Shaping a nanobody against an SIS domain-containing protein

The target is an SIS domain-containing protein from Pseudomonadota, possibly just one domain of it: MTRSRTPLEAAAGKLIAAIQKEWGIEAGEPGSAESEKVMHAAHGLLQAAAKSGSIAGVIGSGSVSTFLGEQWVQAHPRVLPYIAALEDA

The starting binder is a nanobody of 123 residues: QVQLQESGGGLVQAGGSLRLSCAASGRISDNYPIGWFRQAPGKEREFVTAISWYPDIPNYADSVKGRFTISRDNAKNTAYLQMNSLKPEDTAVYYCAGGDEFFSKSEEWWDYWGQGTQVTVSS

Folding the sequences together gives this model.
């Protein structure tokens, strides 16, 4: 381990893990490519948290749900608590 | 705690193949991803590939797609990196890495590291 994670970084990491779990549930299904794209987008949130201590530079005045894709988020409600936790961090 | 040990490195001719192993010890949760990074002389360590325990879907750096394959053997708690069509540019120390919850292409998010195994591809 090279350094401690901030609460914002930890929240972003937990969101990534939740998306990866959705992706794994979908293995071999038509929708798994979209979940993979969303997982990579969520790494952008982690990178912003690490680089500047804020996700605002990536999502602007919008929401994490809009950034990841509203349709995808609505189809994957298990990620909603992790989105909320990240926005509250 | 996870302890990682690489094996299988060595000298190989260009165009040849080599298989690396990464044995994990201790308890491993369902969420522990395992990946491979490499560091060539005079360069920064770079992402090669990773696979999560769940999902069981590999991810590859563009430079190795189609030539390298990551897999794992649950019974042996071991991940493998099959390297085919090796090029001199693949010469590096290869490190096995383990994450705690998720994988990343950035090394800073990996919590556990092996000591590395040398791969040398002669022309």

The site is mostly helical. Numbering runs sequentially along each chain and follows no antibody scheme. From the binder's CDR2 loop, Tyr54 lies against target Lys21, Gly24 and Ile25, Pro55 against Gln20 and Gly24, and Ile57 against Trp23.

From CDR3, Phe102 nestles among target Arg5, Gly13, Ile16, Ala17 and Leu46. Binder Phe103 rests on Gln20 and Trp23 and makes a backbone hydrogen bond to His43. Binder Trp109 covers Arg5, Glu9, Leu46 and Ala50, with a backbone hydrogen bond to Arg5, which sits in a target loop. Salt bridges join binder Glu101 to target Lys14 and binder Asp111 to target Arg5.

All structures and binding effects here are computed predictions, and none comes from an experiment. Each round mutates the running best and is compared with it.

What does N59P/E101L/F102P/E108Y, one mutation in CDR2 and three in CDR3, do to the starting design? The modelled interaction gets weaker. The variant cannot be placed reliably on the target, so only the old contacts can guide us. Leucine cannot keep Glu101's salt bridge to target Lys14, and proline lacks the broad ring of Phe102. Binder Asn59 and Glu108 had little or no contact, but none of the four mutations can be singled out.

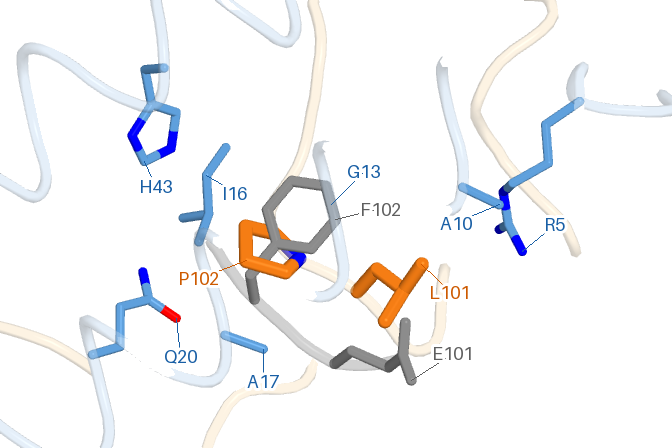
F102P and E101L near target Arg5, Gly13, Ile16 and Ala17, with old side chains in gray, new ones in orange and target residues in blue. Here and below, any dashes link polar atoms that lie close in one sampled model; only those that persist from model to model count as bonds in the text.

How about P33Q/Y54W, in CDR1 and CDR2? This pair comes out ahead in the prediction and becomes the running best. Binder Gln33 grazes target Gln20, where proline had no lasting contact, and Trp54 keeps Lys21 and Gly24 while giving up Ile25. Binder Phe103 also gains a backbone hydrogen bond to Gln20. A better fit around that glutamine may be the reason, though either mutation could be responsible.

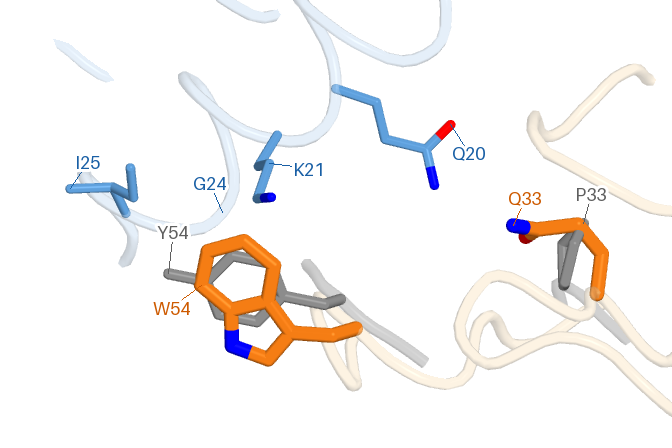
Y54W and P33Q beside target Gln20, Lys21, Gly24 and Ile25.

What happens when S52G/F102G removes a side chain from both CDR2 and CDR3? It is predicted to diminish binding sharply, and no dependable complex emerges. Binder Ser52 only brushed target Gln20, whereas Phe102 filled the largely nonpolar patch around Ile16 and Leu46. Emptying that patch is the likelier cause, although the glycines may also loosen the loops.

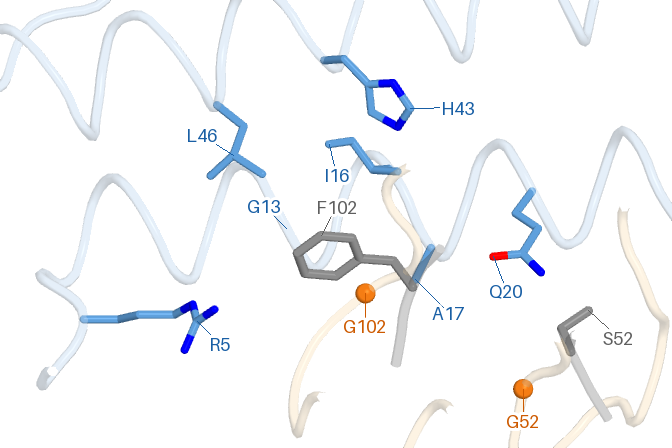
F102G and S52G with target Arg5, Ile16, Gln20 and Leu46.

Where does W54Q/I57E/F103Y/D111Y land? Far behind in the prediction, with no trustworthy placement. Polar side chains replace the binder's Trp54 and Ile57, which leaned on target Lys21, Gly24 and Trp23. Position 103 acquires a hydroxyl, and position 111 loses the charge that paired with target Arg5. Any of these could contribute.

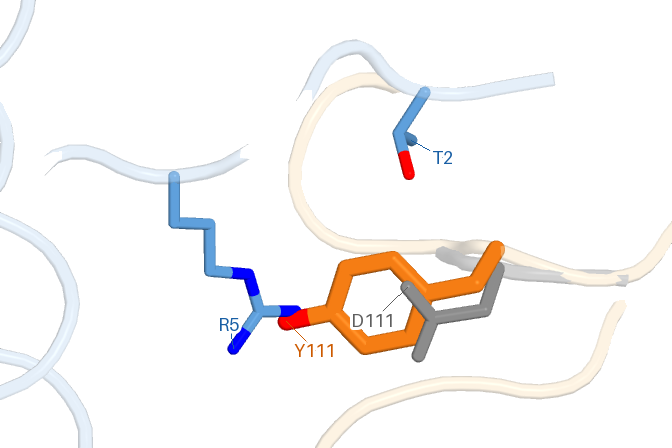
D111Y, laid onto the earlier design's pose, near target Thr2 and Arg5.

What should we expect from S52L/W54I/S106D/E107S? The modelled interaction gets much stronger, and all four mutations pass into the running best. Binder Leu52 now rests against target Trp23, where serine only skimmed Gln20. Ile54 lets go of target Lys21, keeps Gly24 and adds a backbone hydrogen bond to Gln20.

Leucine suits the nonpolar face of a tryptophan, and a smaller residue at 54 may let the backbone approach the helix. CDR3 positions 106 and 107 have no lasting contact before or after, so CDR2 is the more plausible source of the gain, though this round cannot prove it.

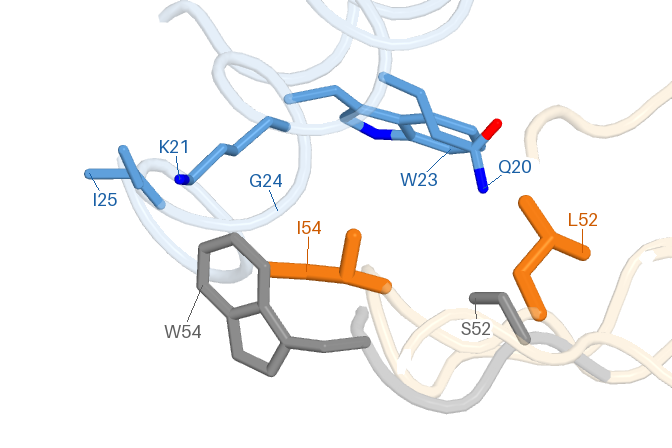
W54I and S52L against target Gln20, Lys21, Trp23 and Gly24.

What does G99A, a single methyl group near the start of CDR3, do? It is predicted to boost binding and joins the running best. Neither glycine nor alanine has a persistent contact with the target here, yet binder Trp109 recovers the backbone hydrogen bond to target Arg5 seen in the starting design. Alanine allows fewer backbone shapes than glycine, so it may steady the loop.

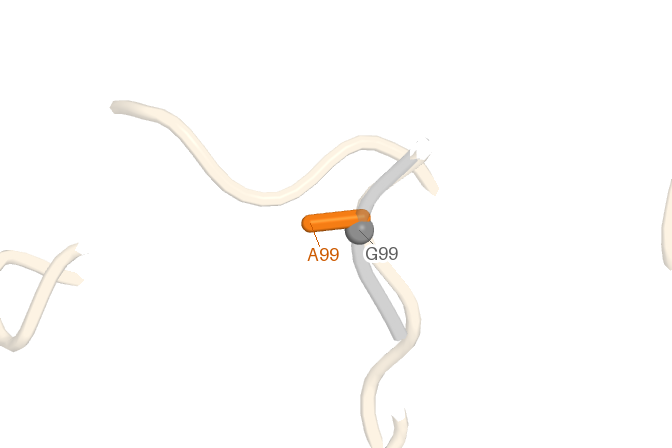
G99A, with no target residue close enough to be drawn.

How does I57E/F103Q/S104R/E108Y compare? It falls far behind in the prediction, and its position on the target is uncertain. In the running best, Glu108 forms a salt bridge with target Arg3, which tyrosine cannot make. The variant also loses the Phe103 ring and puts charges at 57 and 104, which lightly touched target Trp23 and His43 respectively. These effects cannot be separated.

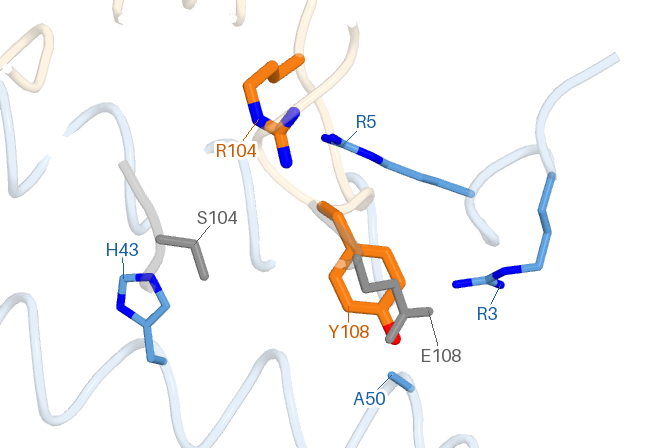
E108Y and S104R, overlaid on the earlier design's pose, with target Arg3, Arg5, His43 and Ala50.

And D100P, next to the new alanine? The modelled interaction gets much weaker, leaving no reliable complex. Binder Asp100 had no sustained contact with the target, so its contacts offer no explanation. Proline restricts the backbone and removes its amide hydrogen, which may distort the stretch of CDR3 carrying Glu101 and Phe102.

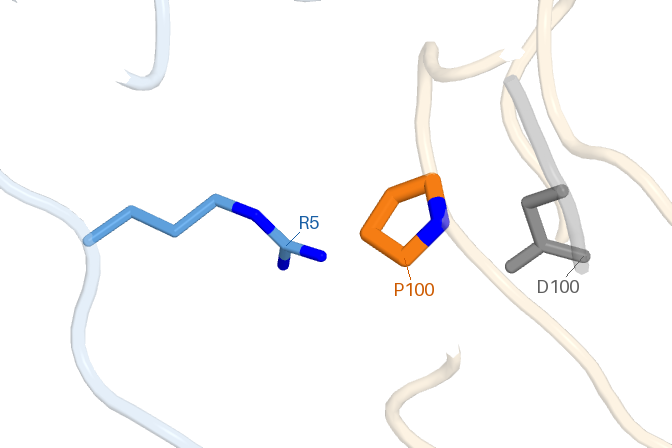
D100P near target Arg5.

What follows from I54L/P55L/F102D/F103T? A large predicted loss of binding, without a credible placement. Binder Ile54 and Pro55 fitted against target Gln20, Trp23 and Gly24, and both change shape just as the two phenylalanines lose their rings. Burying a charged aspartate beside target Ile16 and Leu46 would probably be costly, but it is only one suspect among four.

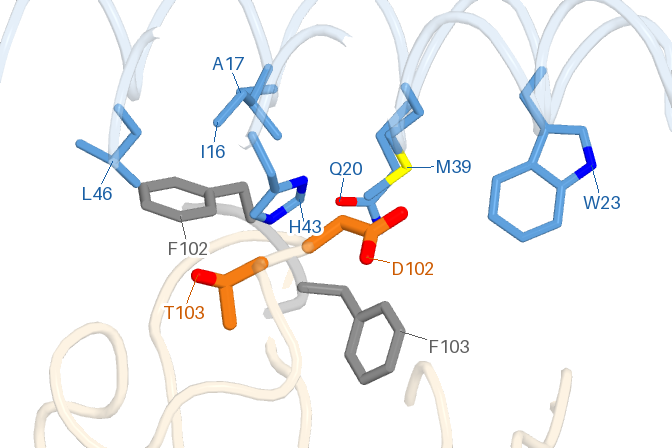
F102D and F103T, laid onto the earlier design's pose, among target Ile16, Gln20, His43 and Leu46.

Which way does P55Q/F103Y/W109R/D111L move the design? It comes out far behind in the prediction, with no settled arrangement on the target. Binder Trp109 and Asp111 both engaged target Arg5. The variant puts a positive charge near that arginine and removes a negative one, so repulsion is plausible. The changes at 55 and 103 may add to the loss.

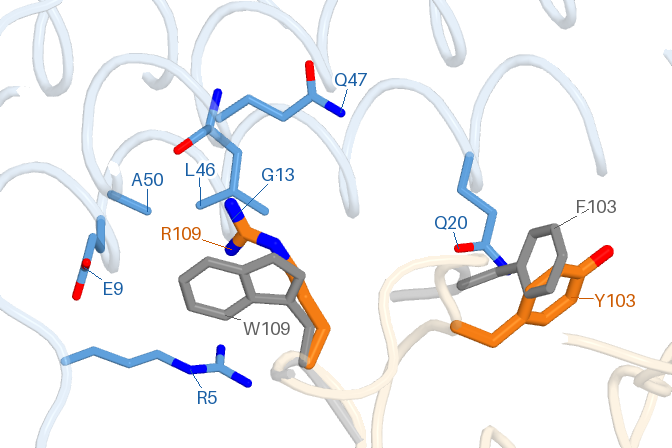
W109R and F103Y, overlaid on the earlier design's pose, with target Arg5, Glu9, Gln20 and Leu46.

What if the proline at 100 comes with a CDR2 mutation, as I57M/D100P? The modelled interaction again gets much weaker. Binder Met57 reaches target Trp23, Gly24 and Ala27, where isoleucine only grazed Trp23, and binder Glu108 and Trp109 settle against Arg3. However, the backbone hydrogen bonds from Ile54 to target Gln20 and from Trp109 to target Arg5 disappear, and Pro55 leaves Trp23. Pro100 has no lasting contact itself. The added packing apparently cannot make up for a disturbed fit.

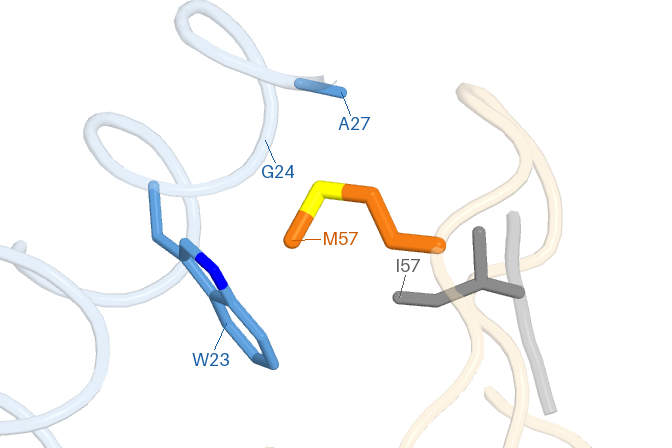
I57M beside target Trp23, Gly24 and Ala27.

How does Q33Y/I54Q/P55W/W109T, spread over all three loops, fare? It is predicted to diminish binding greatly, and the complex cannot be modelled with confidence. In the running best, Gln33 and Ile54 hydrogen-bond to target Gln20, Pro55 sits against the helix, and Trp109 spans target Arg5, Glu9, Leu46 and Ala50. Extra bulk at 33 and 55 may crowd the interface, while threonine is probably too small to stand in for tryptophan.

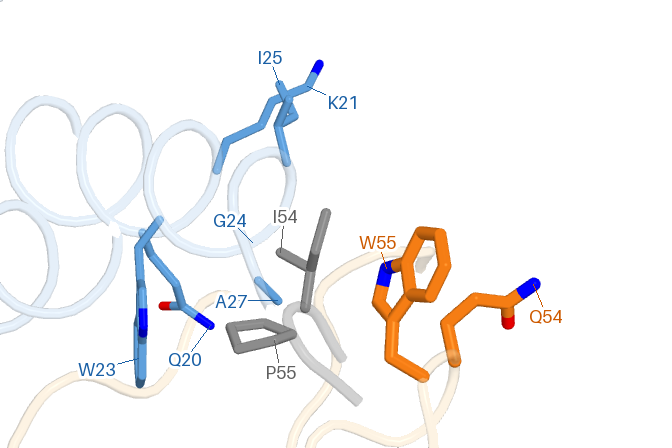
P55W and I54Q, laid onto the earlier design's pose, near target Gln20, Trp23 and Gly24.

What about W53L alone, in CDR2? The variant ends up far behind in the prediction. Binder Trp53 only brushed target Gln20 and leucine makes no lasting contact, a difference too small to explain the result. The large ring may support the loop whose neighbouring residues meet the target.

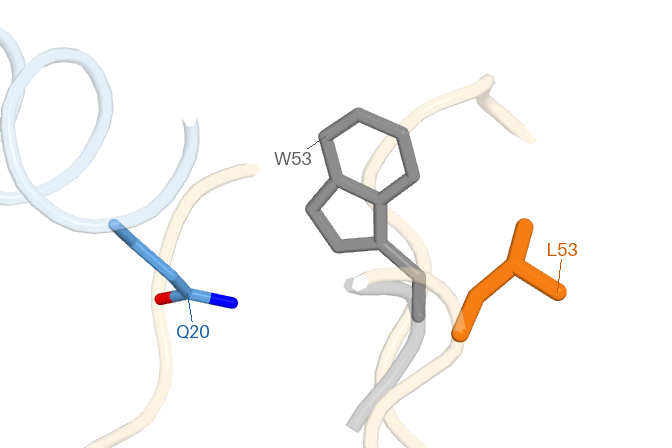
W53L near target Gln20.

What does P55V, trading one small nonpolar residue for another, do? It makes the modelled interaction much weaker. Valine keeps target Gly24 but loses Trp23, and binder Ile54 loses both its backbone hydrogen bond to Gln20 and its contact with Gly24. New packing of binder Leu52 against Gln20 and Ile57 against Trp23 does not compensate. Proline probably holds the turn that positions its neighbour.

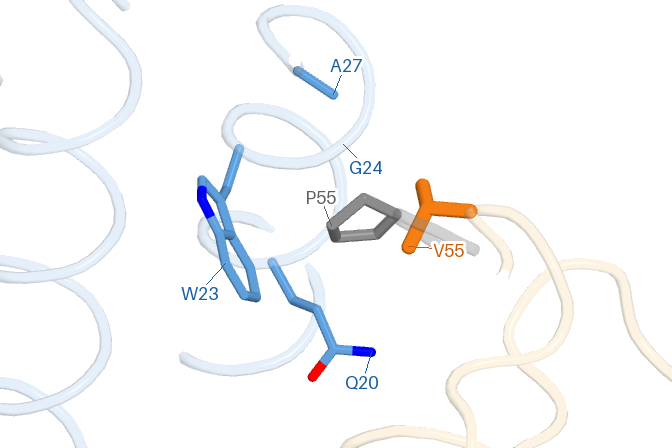
P55V with target Gln20, Trp23, Gly24 and Ala27.

How does the design respond to N31E, a new negative charge in CDR1? Predicted binding is essentially unchanged, and the running best keeps its asparagine. Neither side chain has a persistent contact with the target, which fits the neutral result.

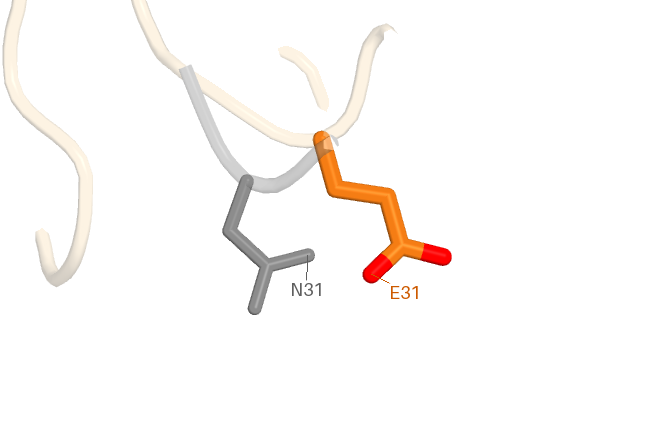
N31E, with no target residue near enough to appear.

And I57M on its own? It comes out about level in the prediction and is not carried forward. Isoleucine grazed target Trp23, while methionine finds no lasting contact here. Since D100P alone is so damaging, this points to the proline as the main problem in I57M/D100P.

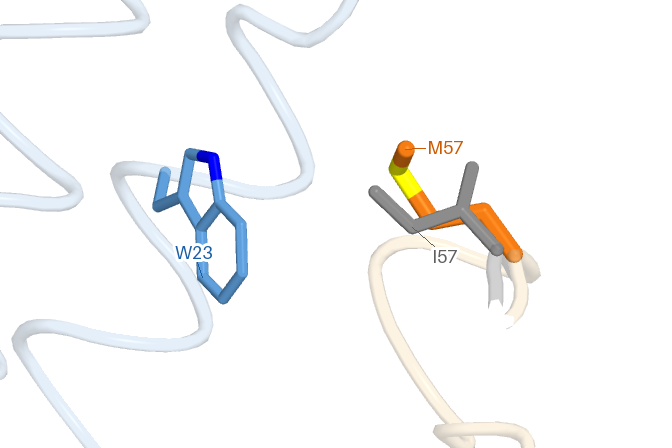
I57M near target Trp23.

What comes of Q33K/W53L/F102L/F103W? The modelled interaction gets far weaker, and no reliable placement is found. Lysine replaces the glutamine that hydrogen-bonded to target Gln20, position 102 shrinks beside target Ile16 and Leu46, and position 103 grows near His43. W53L alone already causes a large loss, so we learn little about whether the other three are tolerated.

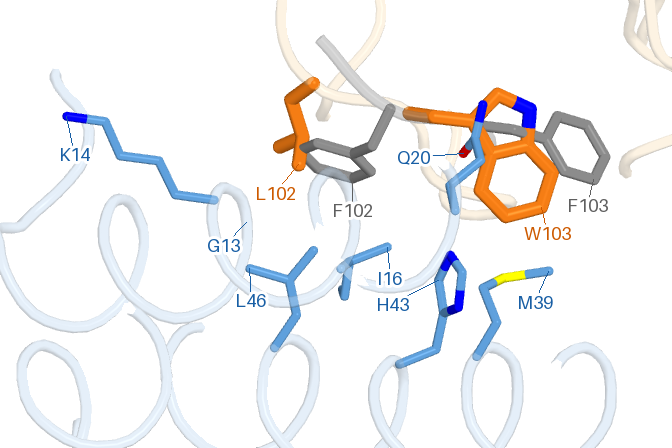
F102L and F103W among target Gly13, Ile16, Gln20, Met39, His43 and Leu46.

What do two earlier mutations do together, as N31E/W53L? The pair is predicted to diminish binding, though less severely than W53L alone. Leu53 again lacks tryptophan's light touch on target Gln20, but this time binder Glu31 lies against target Lys21 and forms a salt bridge with it. That bridge may offset part of the loss. It is absent with N31E alone, so it seems to depend on the surrounding residues.

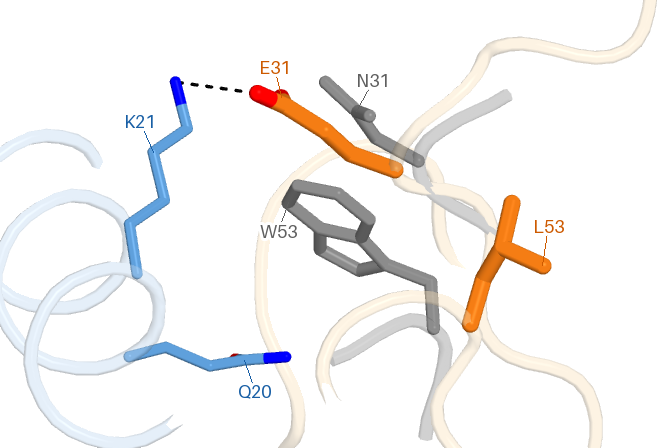
N31E and W53L beside target Gln20 and Lys21.

Where does P55E/E101Y/F103I/W109Y leave us? Far behind in the prediction, with the complex unresolved. Binder Glu101 formed salt bridges with target Arg5 and Lys14, which tyrosine cannot replace. The variant also gives up the proline at 55, the ring at 103 and some of the broad surface at 109, so several losses may add together.

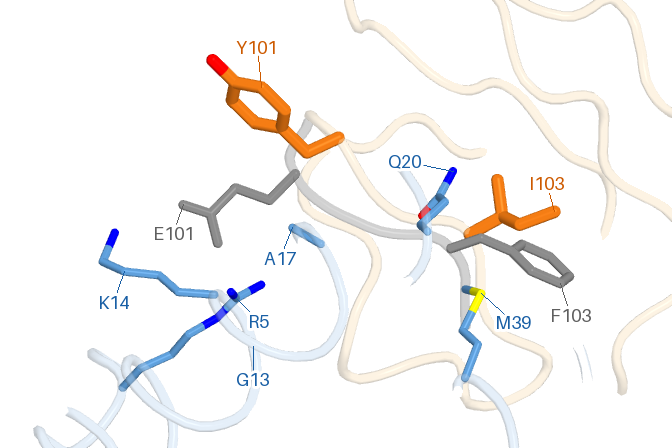
E101Y and F103I, overlaid on the earlier design's pose, with target Arg5, Lys14, Gln20 and Met39.

The best design overall is the one from the sixth round, carrying P33Q/S52L/Y54I/G99A/S106D/E107S relative to the start. It comes out far ahead of the starting nanobody in the prediction, and its interface is modelled with confidence.

Its sequence is: QVQLQESGGGLVQAGGSLRLSCAASGRISDNYQIGWFRQAPGKEREFVTAILWIPDIPNYADSVKGRFTISRDNAKNTAYLQMNSLKPEDTAVYYCAGADEFFSKDSEWWDYWGQGTQVTVSS

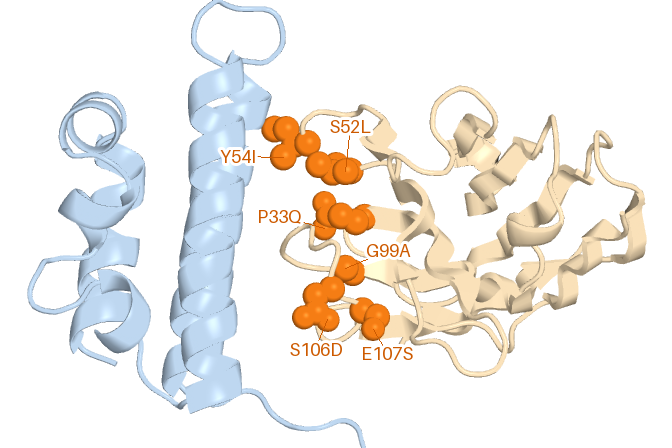
The whole final complex, with the target in pale blue, the binder in pale orange and the side chains that differ from the start as orange spheres.

So what does this target want from a binder? Along the helix bearing target Gln20, Trp23 and Gly24, the predictions favor compact nonpolar residues in CDR2: Leu52, Ile54 and Pro55. They also favor hydrogen bonds to Gln20, from binder Gln33 and through backbone bonds involving Ile54 and Phe103.

In CDR3, the favored design keeps aromatic side chains, with Phe102 on the patch around target Ile16 and Leu46, Phe103 near His43, and Trp109 reaching from Arg5 to Ala50. Its acidic Glu101, Glu108 and Asp111 meet the target's basic Arg3, Arg5 and Lys14. These aromatic and acidic positions change only alongside other mutations, so their individual worth remains an inference.

The predictions also favor residues that seem to shape the loops while hardly meeting the target: alanine at 99 and tryptophan at 53. They are indifferent to N31E or I57M alone. They count against proline at 100, valine at 55, leucine at 53, and combinations that strip away the aromatic rings or acidic partners of CDR3.